A binder for this site has to cover exposed hydrophobic side chains while accommodating the charges scattered around them. The target, a GyrI-like small molecule binding domain-containing protein from Bacillales, offers a helical face bearing aromatic, aliphatic and acidic groups, and a terminal loop that mixes charged and nonpolar residues.

Target sequence: MEIVIETILNIEGNRGLRRGTFHVLDREFKKNPTFTAAVTAYEWIQSQIRESGFRQTVIEKVTWNENNDITEDVKQIRPIIKDDLPF

The starting design is a 91-residue minibinder: SKRLKEKKKWADRLARKMRYLFVRAIVKGKLPNFEEEIRKGLSPSSRKVFDLVDKDKLEKIRKSKDKPPLELVKEFEKIVKGVLDDFVKNN

This is the structural model for those sequences.
């Protein structure tokens, strides 16, 4: 099934609203709609940050299908971290 | 010491990466095979550390698929942090 994600990101003081349509697995979404939507949104936000050149970004608001606010749920998804041994 | 702080920072970063790879496995419907999904996303050296995780504990997570996903993620994170803390202490 498809869901619509809207993001409001503040990238170094420039606020932008973006809207995208994303495919999610029906079974996983029906089980855990908030979690599935939050992970989908997080991945898209990471790509937006990468496209900006990894500029300082504040996540101001994230929704799925207009009225489902998942801003805090997205913030709980942790970023991808480079894994190398310091020792 | 400074060296110990660097090792702890590395362990925290790797735990968070393993956590995220587990999150990805859930939303991709790949919870039955989450170990392989995690291994695919790790460097060869990080895979060796992940292979130290108690397989019985990982199997318990696999069998608990009825739990809310954030609860599974917290359980998974606790398990891998334990292994990484031990690894830092012994290396």
């Amino acid at each position: 099934m498809e869901i619509v994600i809207e993001t409001i990101l503040n990238i170094e003081g420039n606020r932008g609203l973006r809207r995208g349509t994303f495919h999610v697995l029906d079974r996983e979404f029906k089980k855990n709609p908030t979690f599935t939507a939050a992970v989908t949104a997080y991945e898209w936000i990471q790509s937006q940050i990468r496209e900006s050149g990894f500029r300082q970004t504040v996540i101001e608001k994230v929704t799925w299908n207009e009225n489902n606010d998942i801003t805090e749920d997205v913030k709980q998804i942790r970023p991808i971290i480079k894994d190398d041994l310091p020792f | 010491s400074k060296r110990l702080k660097e090792k702890k920072k590395w362990a925290d970063r790797l735990a968070r990466k393993m956590r995220y790879l587990f999150v990805r496995a859930i939303v991709k419907g790949k919870l039955p095979n989450f170990e392989e999904e995690i291994r695919k996303g790790l460097s060869p050296s990080s895979r060796k550390v992940f292979d130290l995780v108690d397989k019985d504990k990982l199997e318990k997570i696999r069998k608990s698929k009825d739990k809310p996903p954030l609860e599974l993620v917290k359980e998974f994170e606790k398990i891998v942090k334990g292994v990484l803390d031990d690894f830092v202490k012994n290396n």

All structures and binding outcomes described here are computed rather than measured. At the start, the binder's first helix runs from the target's tail, D83 to F87, past target R78 to the helix carrying target F35, V39 and E43. The binder's fifth helix also reaches target F35. Changes always name binder residues, and each candidate is built from and compared with the current lead.

The K7V variant is predicted to gain affinity. Binder K7, early in the first helix, rests against target F87, whereas the shorter valine has no lasting partner. Binder R24 also stops packing against target E43. These lost contacts do not explain the gain, but K7V is carried forward.

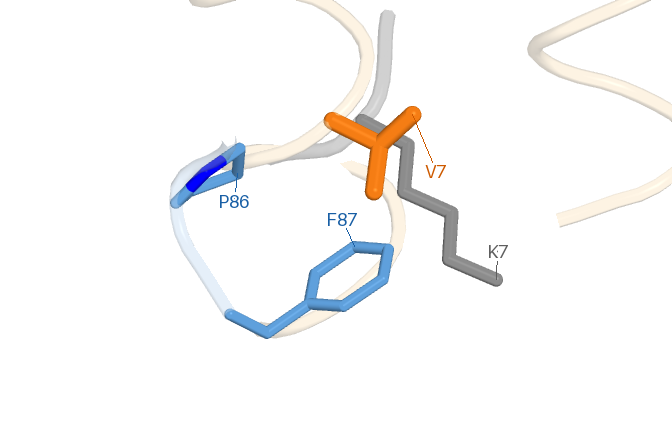
K7V near target P86 and F87, with the old side chain in gray, the new one in orange and target residues in blue. Only one of the repeated predictions is pictured each time, with dashes for its possible hydrogen bonds; the text goes by what most predictions agree on, which may be fewer bonds.

Modeling suggests that L14Y costs the binder affinity. In the current lead, this first-helix leucine makes no consistent target contact, and the tyrosine candidate cannot be placed reliably. The larger ring may be hard to accommodate, though the contacts do not establish a cause. Leucine stays.

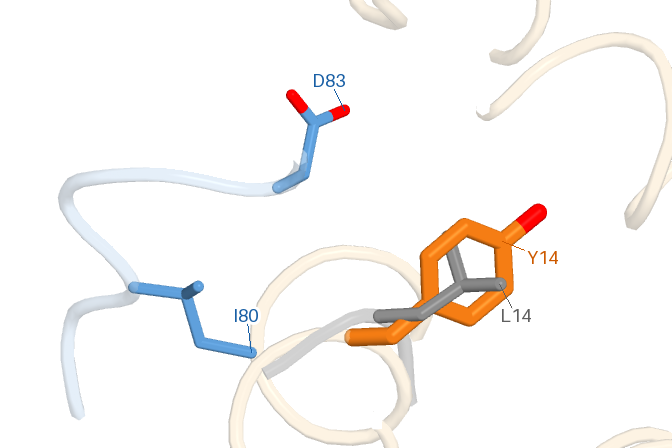
L14Y with target I80 and D83.

For I26S, the predicted outcome is a loss of affinity. Binder I26, late in the first helix, lies against target F35, and with serine the binding mode becomes uncertain. A small hydroxyl side chain probably cannot cover the aromatic ring as isoleucine does, and the change is dropped.

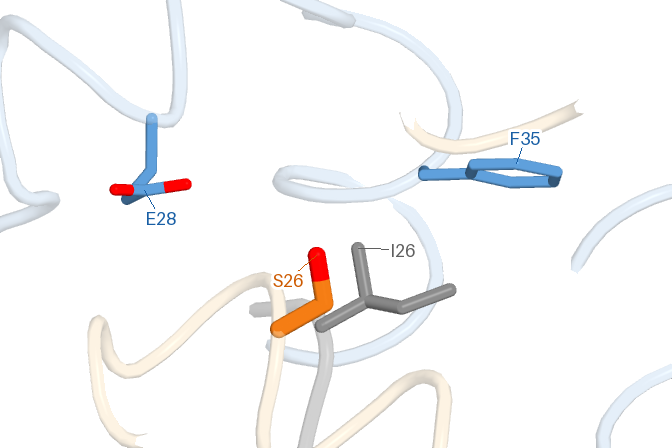
I26S with target E28 and F35.

Carrying E6L, R16W and G29N, the candidate is predicted to be a much weaker binder than the current lead. In the first helix, E6 has no regular partner, while R16 lies against target R78 and I81 despite sharing the arginine's charge. Binder G29, in the following loop, grazes target L25 and E28. No dependable complex emerges, so the loss cannot be assigned to one change, and none is kept.

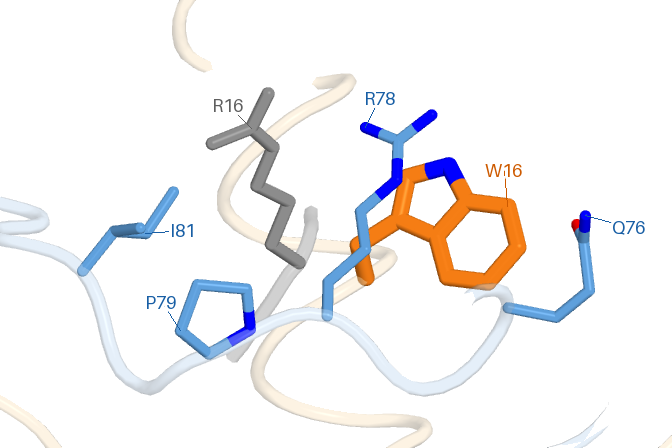
R16W with target Q76, R78, P79 and I81.

With R13I, R16I and P69H, the binder is expected to bind far less tightly. Binder R13 has no persistent contact to lose, but R16 meets target R78 and I81, and P69 in the fifth helix sits against target N32 and F35. The new geometry is uncertain. Any relief of repulsion near target R78 appears to be outweighed, and the lead stands.

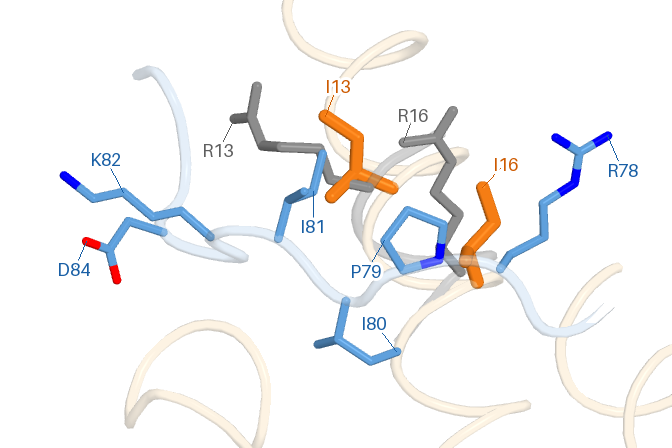
R16I and R13I with target R78 through K82 and D84.

The Y20F and P69R variant is predicted to lose a great deal of affinity. Binder Y20, in the first helix, contacts target Y42 and hydrogen-bonds to target E43 with a hydroxyl that phenylalanine lacks. Arginine meanwhile replaces a compact ring beside target F35 with a long, charged chain. Either could hurt, but the candidate has no trustworthy placement and both are set aside.

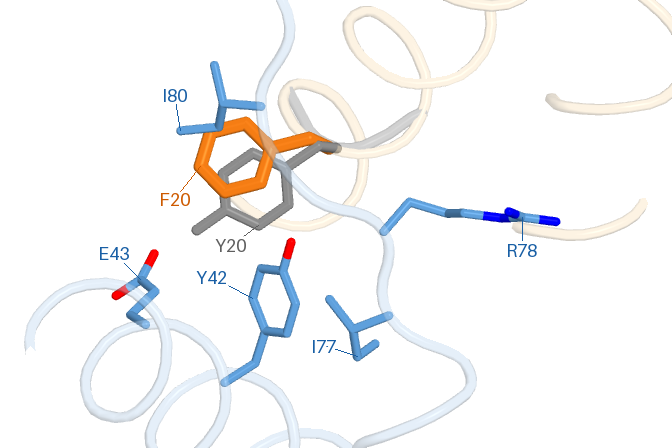
Y20F, overlaid on the earlier design's pose, with target Y42, E43 and I77.

Modeling suggests a large drop in affinity upon G29Q and S45T. Binder G29 only brushes target L25 and E28, and S45, in the third helix, has no stable contact in this lead. The complex becomes poorly defined. Losing glycine's backbone freedom or adding a branched residue to a helix could disturb the fold, but the contacts offer no explanation. Neither change is kept.

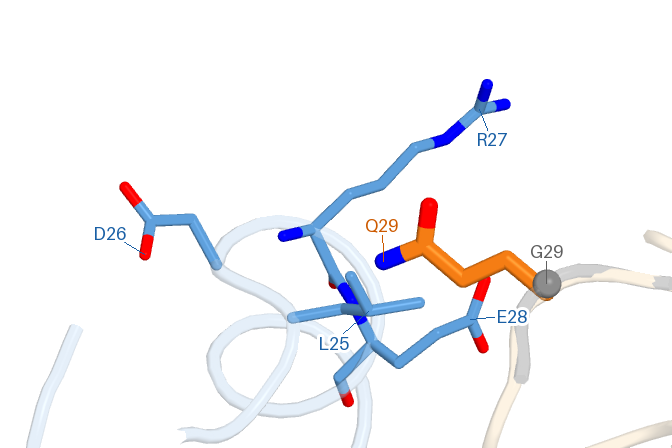
G29Q, overlaid on the earlier design's pose, with target L25 through E28.

For V27I, the prediction is essentially unchanged affinity. Both side chains, near the end of the first helix, lie against target F35 and V39, and binder R19 now sits near the like-charged target R78. The patch seems to accept an extra carbon without rewarding it, so valine stays.

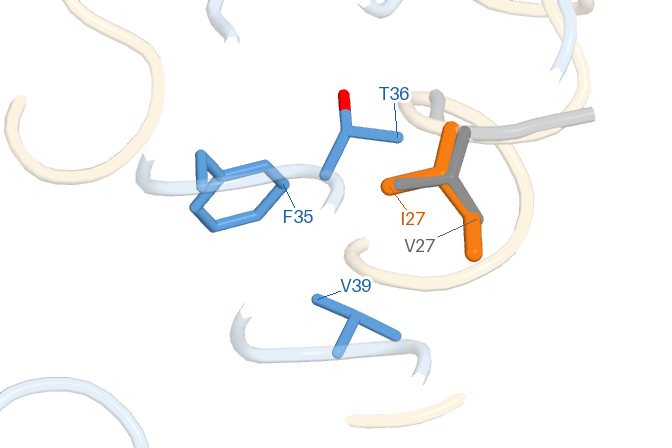
V27I with target F35, T36 and V39.

Carrying Y20T, the candidate is predicted to be a stronger binder than the current lead. Threonine gives up the tyrosine's packing against target Y42 and its hydrogen bond to target E43, which it now scarcely reaches. The binder also shifts on the target. The gain may come from that repositioning, since the local contacts do not account for it. Y20T joins K7V in the lead.

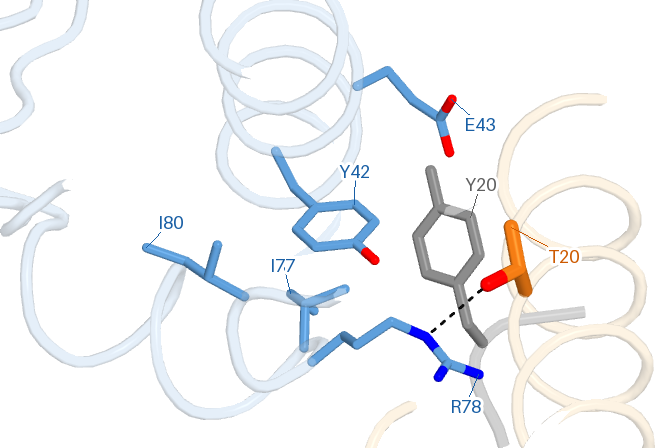
Y20T with target Y42, E43 and I77.

With L70T, the binder is expected to bind much less tightly. In the shifted lead, this fifth-helix leucine leans on target Q76, and with threonine no reliable arrangement is found. This binding mode may depend on leucine's longer nonpolar reach, and the lead is unchanged.

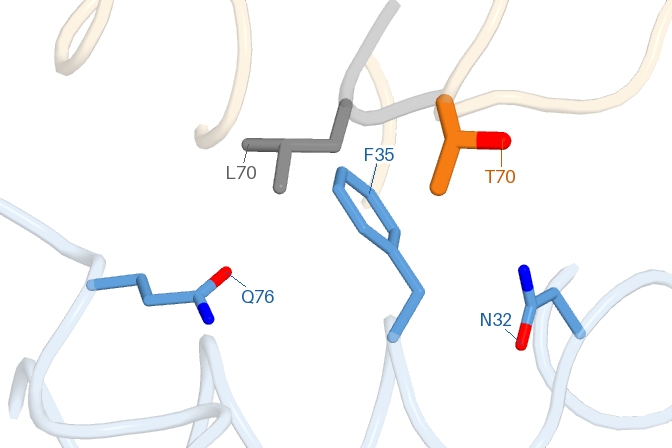
L70T with target N32, F35 and Q76.

The K9E variant is predicted to keep about the affinity of the current lead. Neither residue at this first-helix position holds a target contact, which probably explains why reversing the charge matters so little. Binder R16 loses its contact with target I81 at no evident cost. The candidate does not replace the lead.

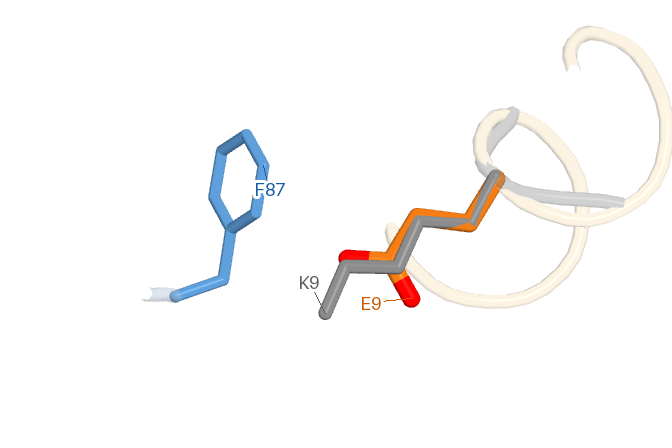
K9E with target F87, the old binder overlaid on the new pose.

Modeling suggests that T20Y and V23M together bring a large gain in affinity. The restored tyrosine lies against target Y42 and I77. Where binder V23 reaches only target V39, methionine spans target F35, V39 and I77. The binder shifts again: its V27 adds target T36, its K28 forms a salt bridge with target E43, and its L70 moves from target Q76 to F35.

Both changes are carried forward. The new lead differs from the earlier K7V lead only by V23M, which points to methionine as the source of the net advance. Its long, flexible side chain plausibly joins hydrophobic surfaces on two target helices that valine is too short to bridge.

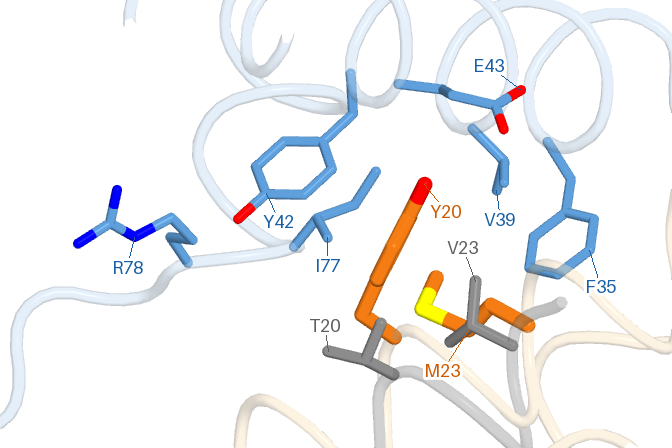
V23M and T20Y with target F35, V39, Y42, E43 and I77.

For R24V, I26E and P69I, the predicted outcome is a large loss of affinity. Valine cannot keep binder R24's salt bridge to target E43, glutamate puts a charge where I26 covers target F35, and isoleucine replaces the proline against target N32 and F35. With three contacts altered and no credible complex, their separate costs are unknown. All are dropped.

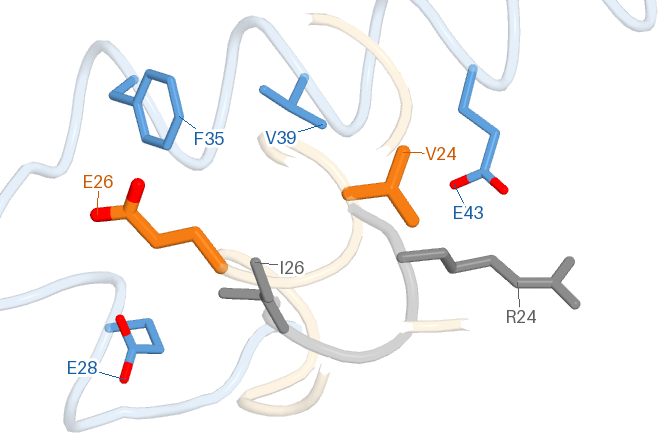
R24V and I26E with target E28, F35, V39 and E43.

Carrying D12V, R24E and L70F, the candidate is modelled as a far weaker binder. Binder position 12 has no steady partner before or after. E24 loses the arginine's salt bridge to target E43 and only skims target R78, and binder K28 loses its bridge too. The binder moves, with F70 against target F54 and making a backbone hydrogen bond to target G53. Repulsion from target E43 and the bulkier ring could each encourage this displacement. The lead stands.

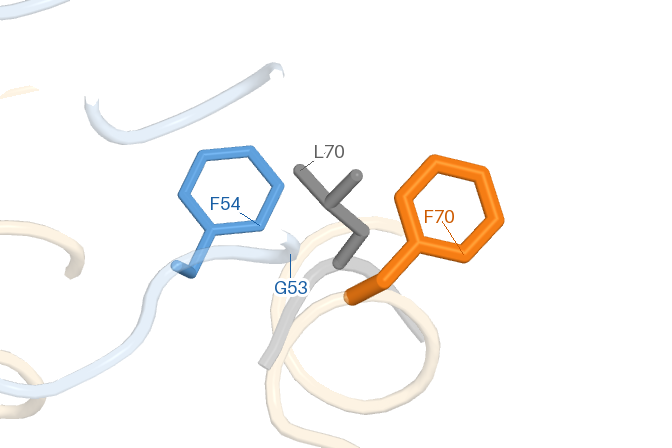
L70F with target G53 and F54, the old binder overlaid on the new pose.

With I26K, the binder is expected to bind far less tightly. The isoleucine against target F35 gives way to a flexible, charged chain, and the binder no longer has a well-defined position. As with serine, the likely problem is poor nonpolar cover for the ring. Isoleucine is retained.

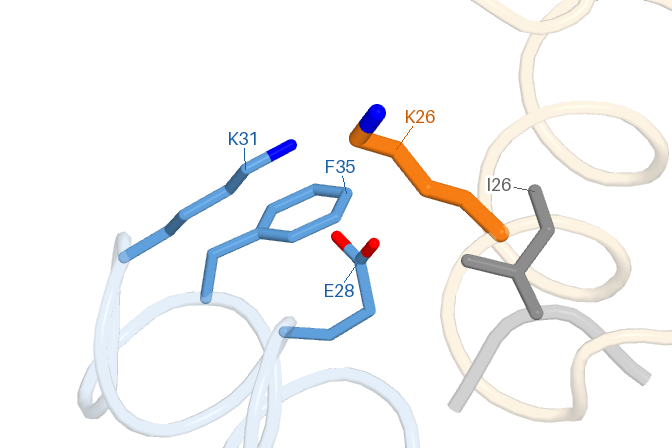
I26K with target E28, K31 and F35.

The V73A variant is predicted to roughly match the lead's affinity. Shortening this fifth-helix residue removes its contact with target F35. Binder L70 also leaves that ring, and binder K28 loses its salt bridge to target E43. These contacts appear dispensable here, but nothing is gained and valine stays.

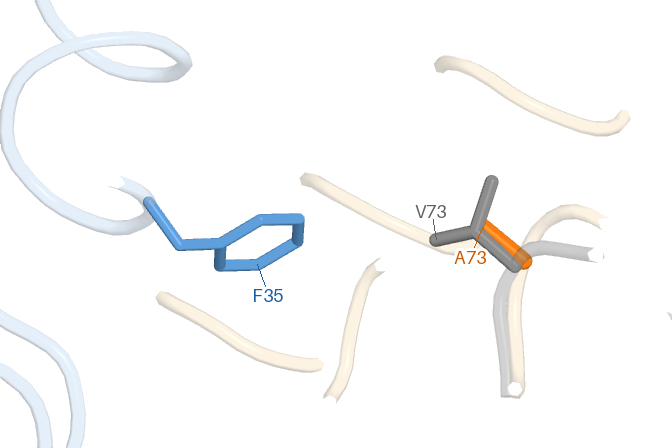
V73A with target F35.

Modeling suggests that the binder gains affinity upon V7K, K9E and L70T. The restored K7 meets target F87, as do binder W10 and the binder's own F87. Binder E9 has no lasting contact, and T70 trades leucine's packing against target F35 for a light touch on target N32 and F35. All three changes enter the lead.

Better enclosure of the target's terminal ring is a plausible reason, but no single change can be credited. In earlier leads, valine is favored at position 7 and L70T alone is very costly, so these effects seem to depend on the surrounding sequence and binding mode.

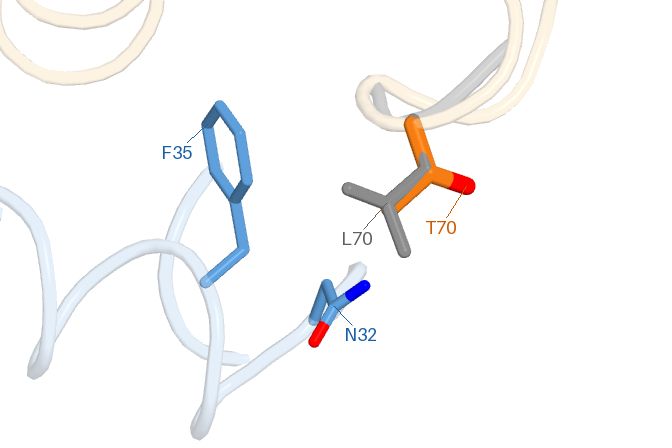
L70T with target N32 and F35, the old binder overlaid on the new pose.

For I26N, the prediction is a large loss of affinity. Asparagine makes only glancing contact with target E28 and F35, where isoleucine packs against the ring, and binder L14 loses target D83. A neutral amide thus seems no substitute for hydrocarbon here either, and the change is dropped.

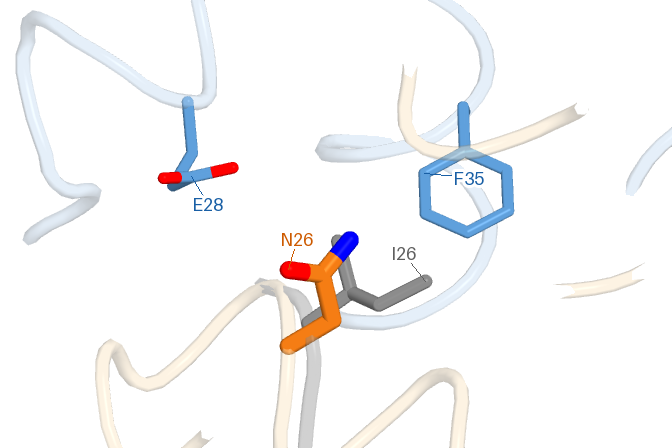
I26N with target E28 and F35.

Carrying V27N, the candidate is predicted to be a weaker binder than the current lead. Asparagine keeps contact with target T36 and V39 and adds hydrogen bonds to the T36 backbone and to target T40, but it loses target F35. The new bonds probably do not repay the lost packing and the cost of stripping water from an amide. Valine remains.

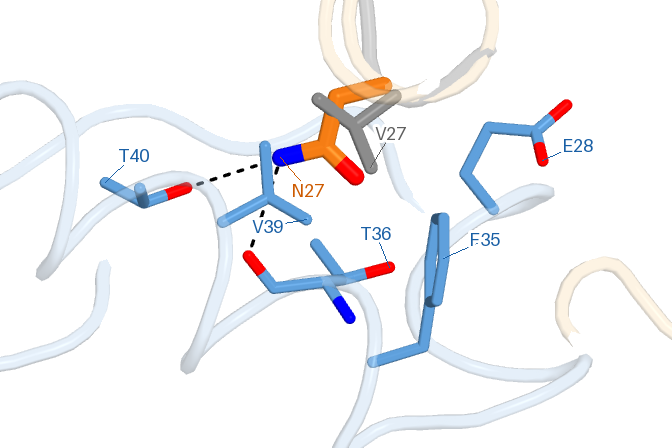
V27N with target F35, T36, V39 and T40.

The best design overall is the candidate made with V7K, K9E and L70T: SKRLKEKKEWADRLARKMRYLFMRAIVKGKLPNFEEEIRKGLSPSSRKVFDLVDKDKLEKIRKSKDKPPTELVKEFEKIVKGVLDDFVKNN

Because positions 7 and 20 return to their original residues, it differs from the start by K9E, V23M and L70T. It is predicted to bind far better than the start, and its interface is modelled with confidence.

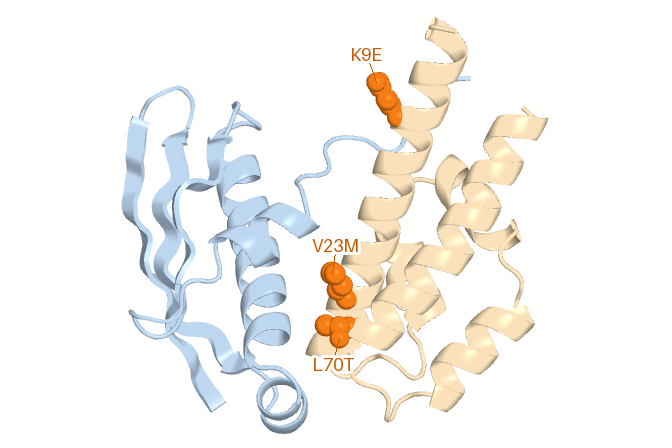
The final complex, with the target in pale blue, the binder in pale orange and side chains that differ from the start as orange spheres.

The predictions favor a binder that covers target F35, V39 and I77 with nonpolar side chains from its first helix: methionine at 23 for reach, isoleucine at 26, and valine or isoleucine at 27. Alongside M23, binder Y20 extends this surface to target Y42, although threonine does better when position 23 is valine. In the best model, binder R24 and K28 pair with target E43, while binder K17, S43 and S46 hold target D83, and binder K7, W10 and F87 gather around target F87. Most of these surrounding contacts are not tested singly. Binder positions 9 and 73 tolerate the changes tried, while the preferences at 7 and 70 depend on context.

The predictions most clearly disfavor polar or charged residues at binder position 26, and they also disfavor trading packing for hydrogen bonds at 27. Replacing binder R16, R24, G29 or P69 accompanies large predicted losses, always in combination with other changes, so keeping them is the cautious choice.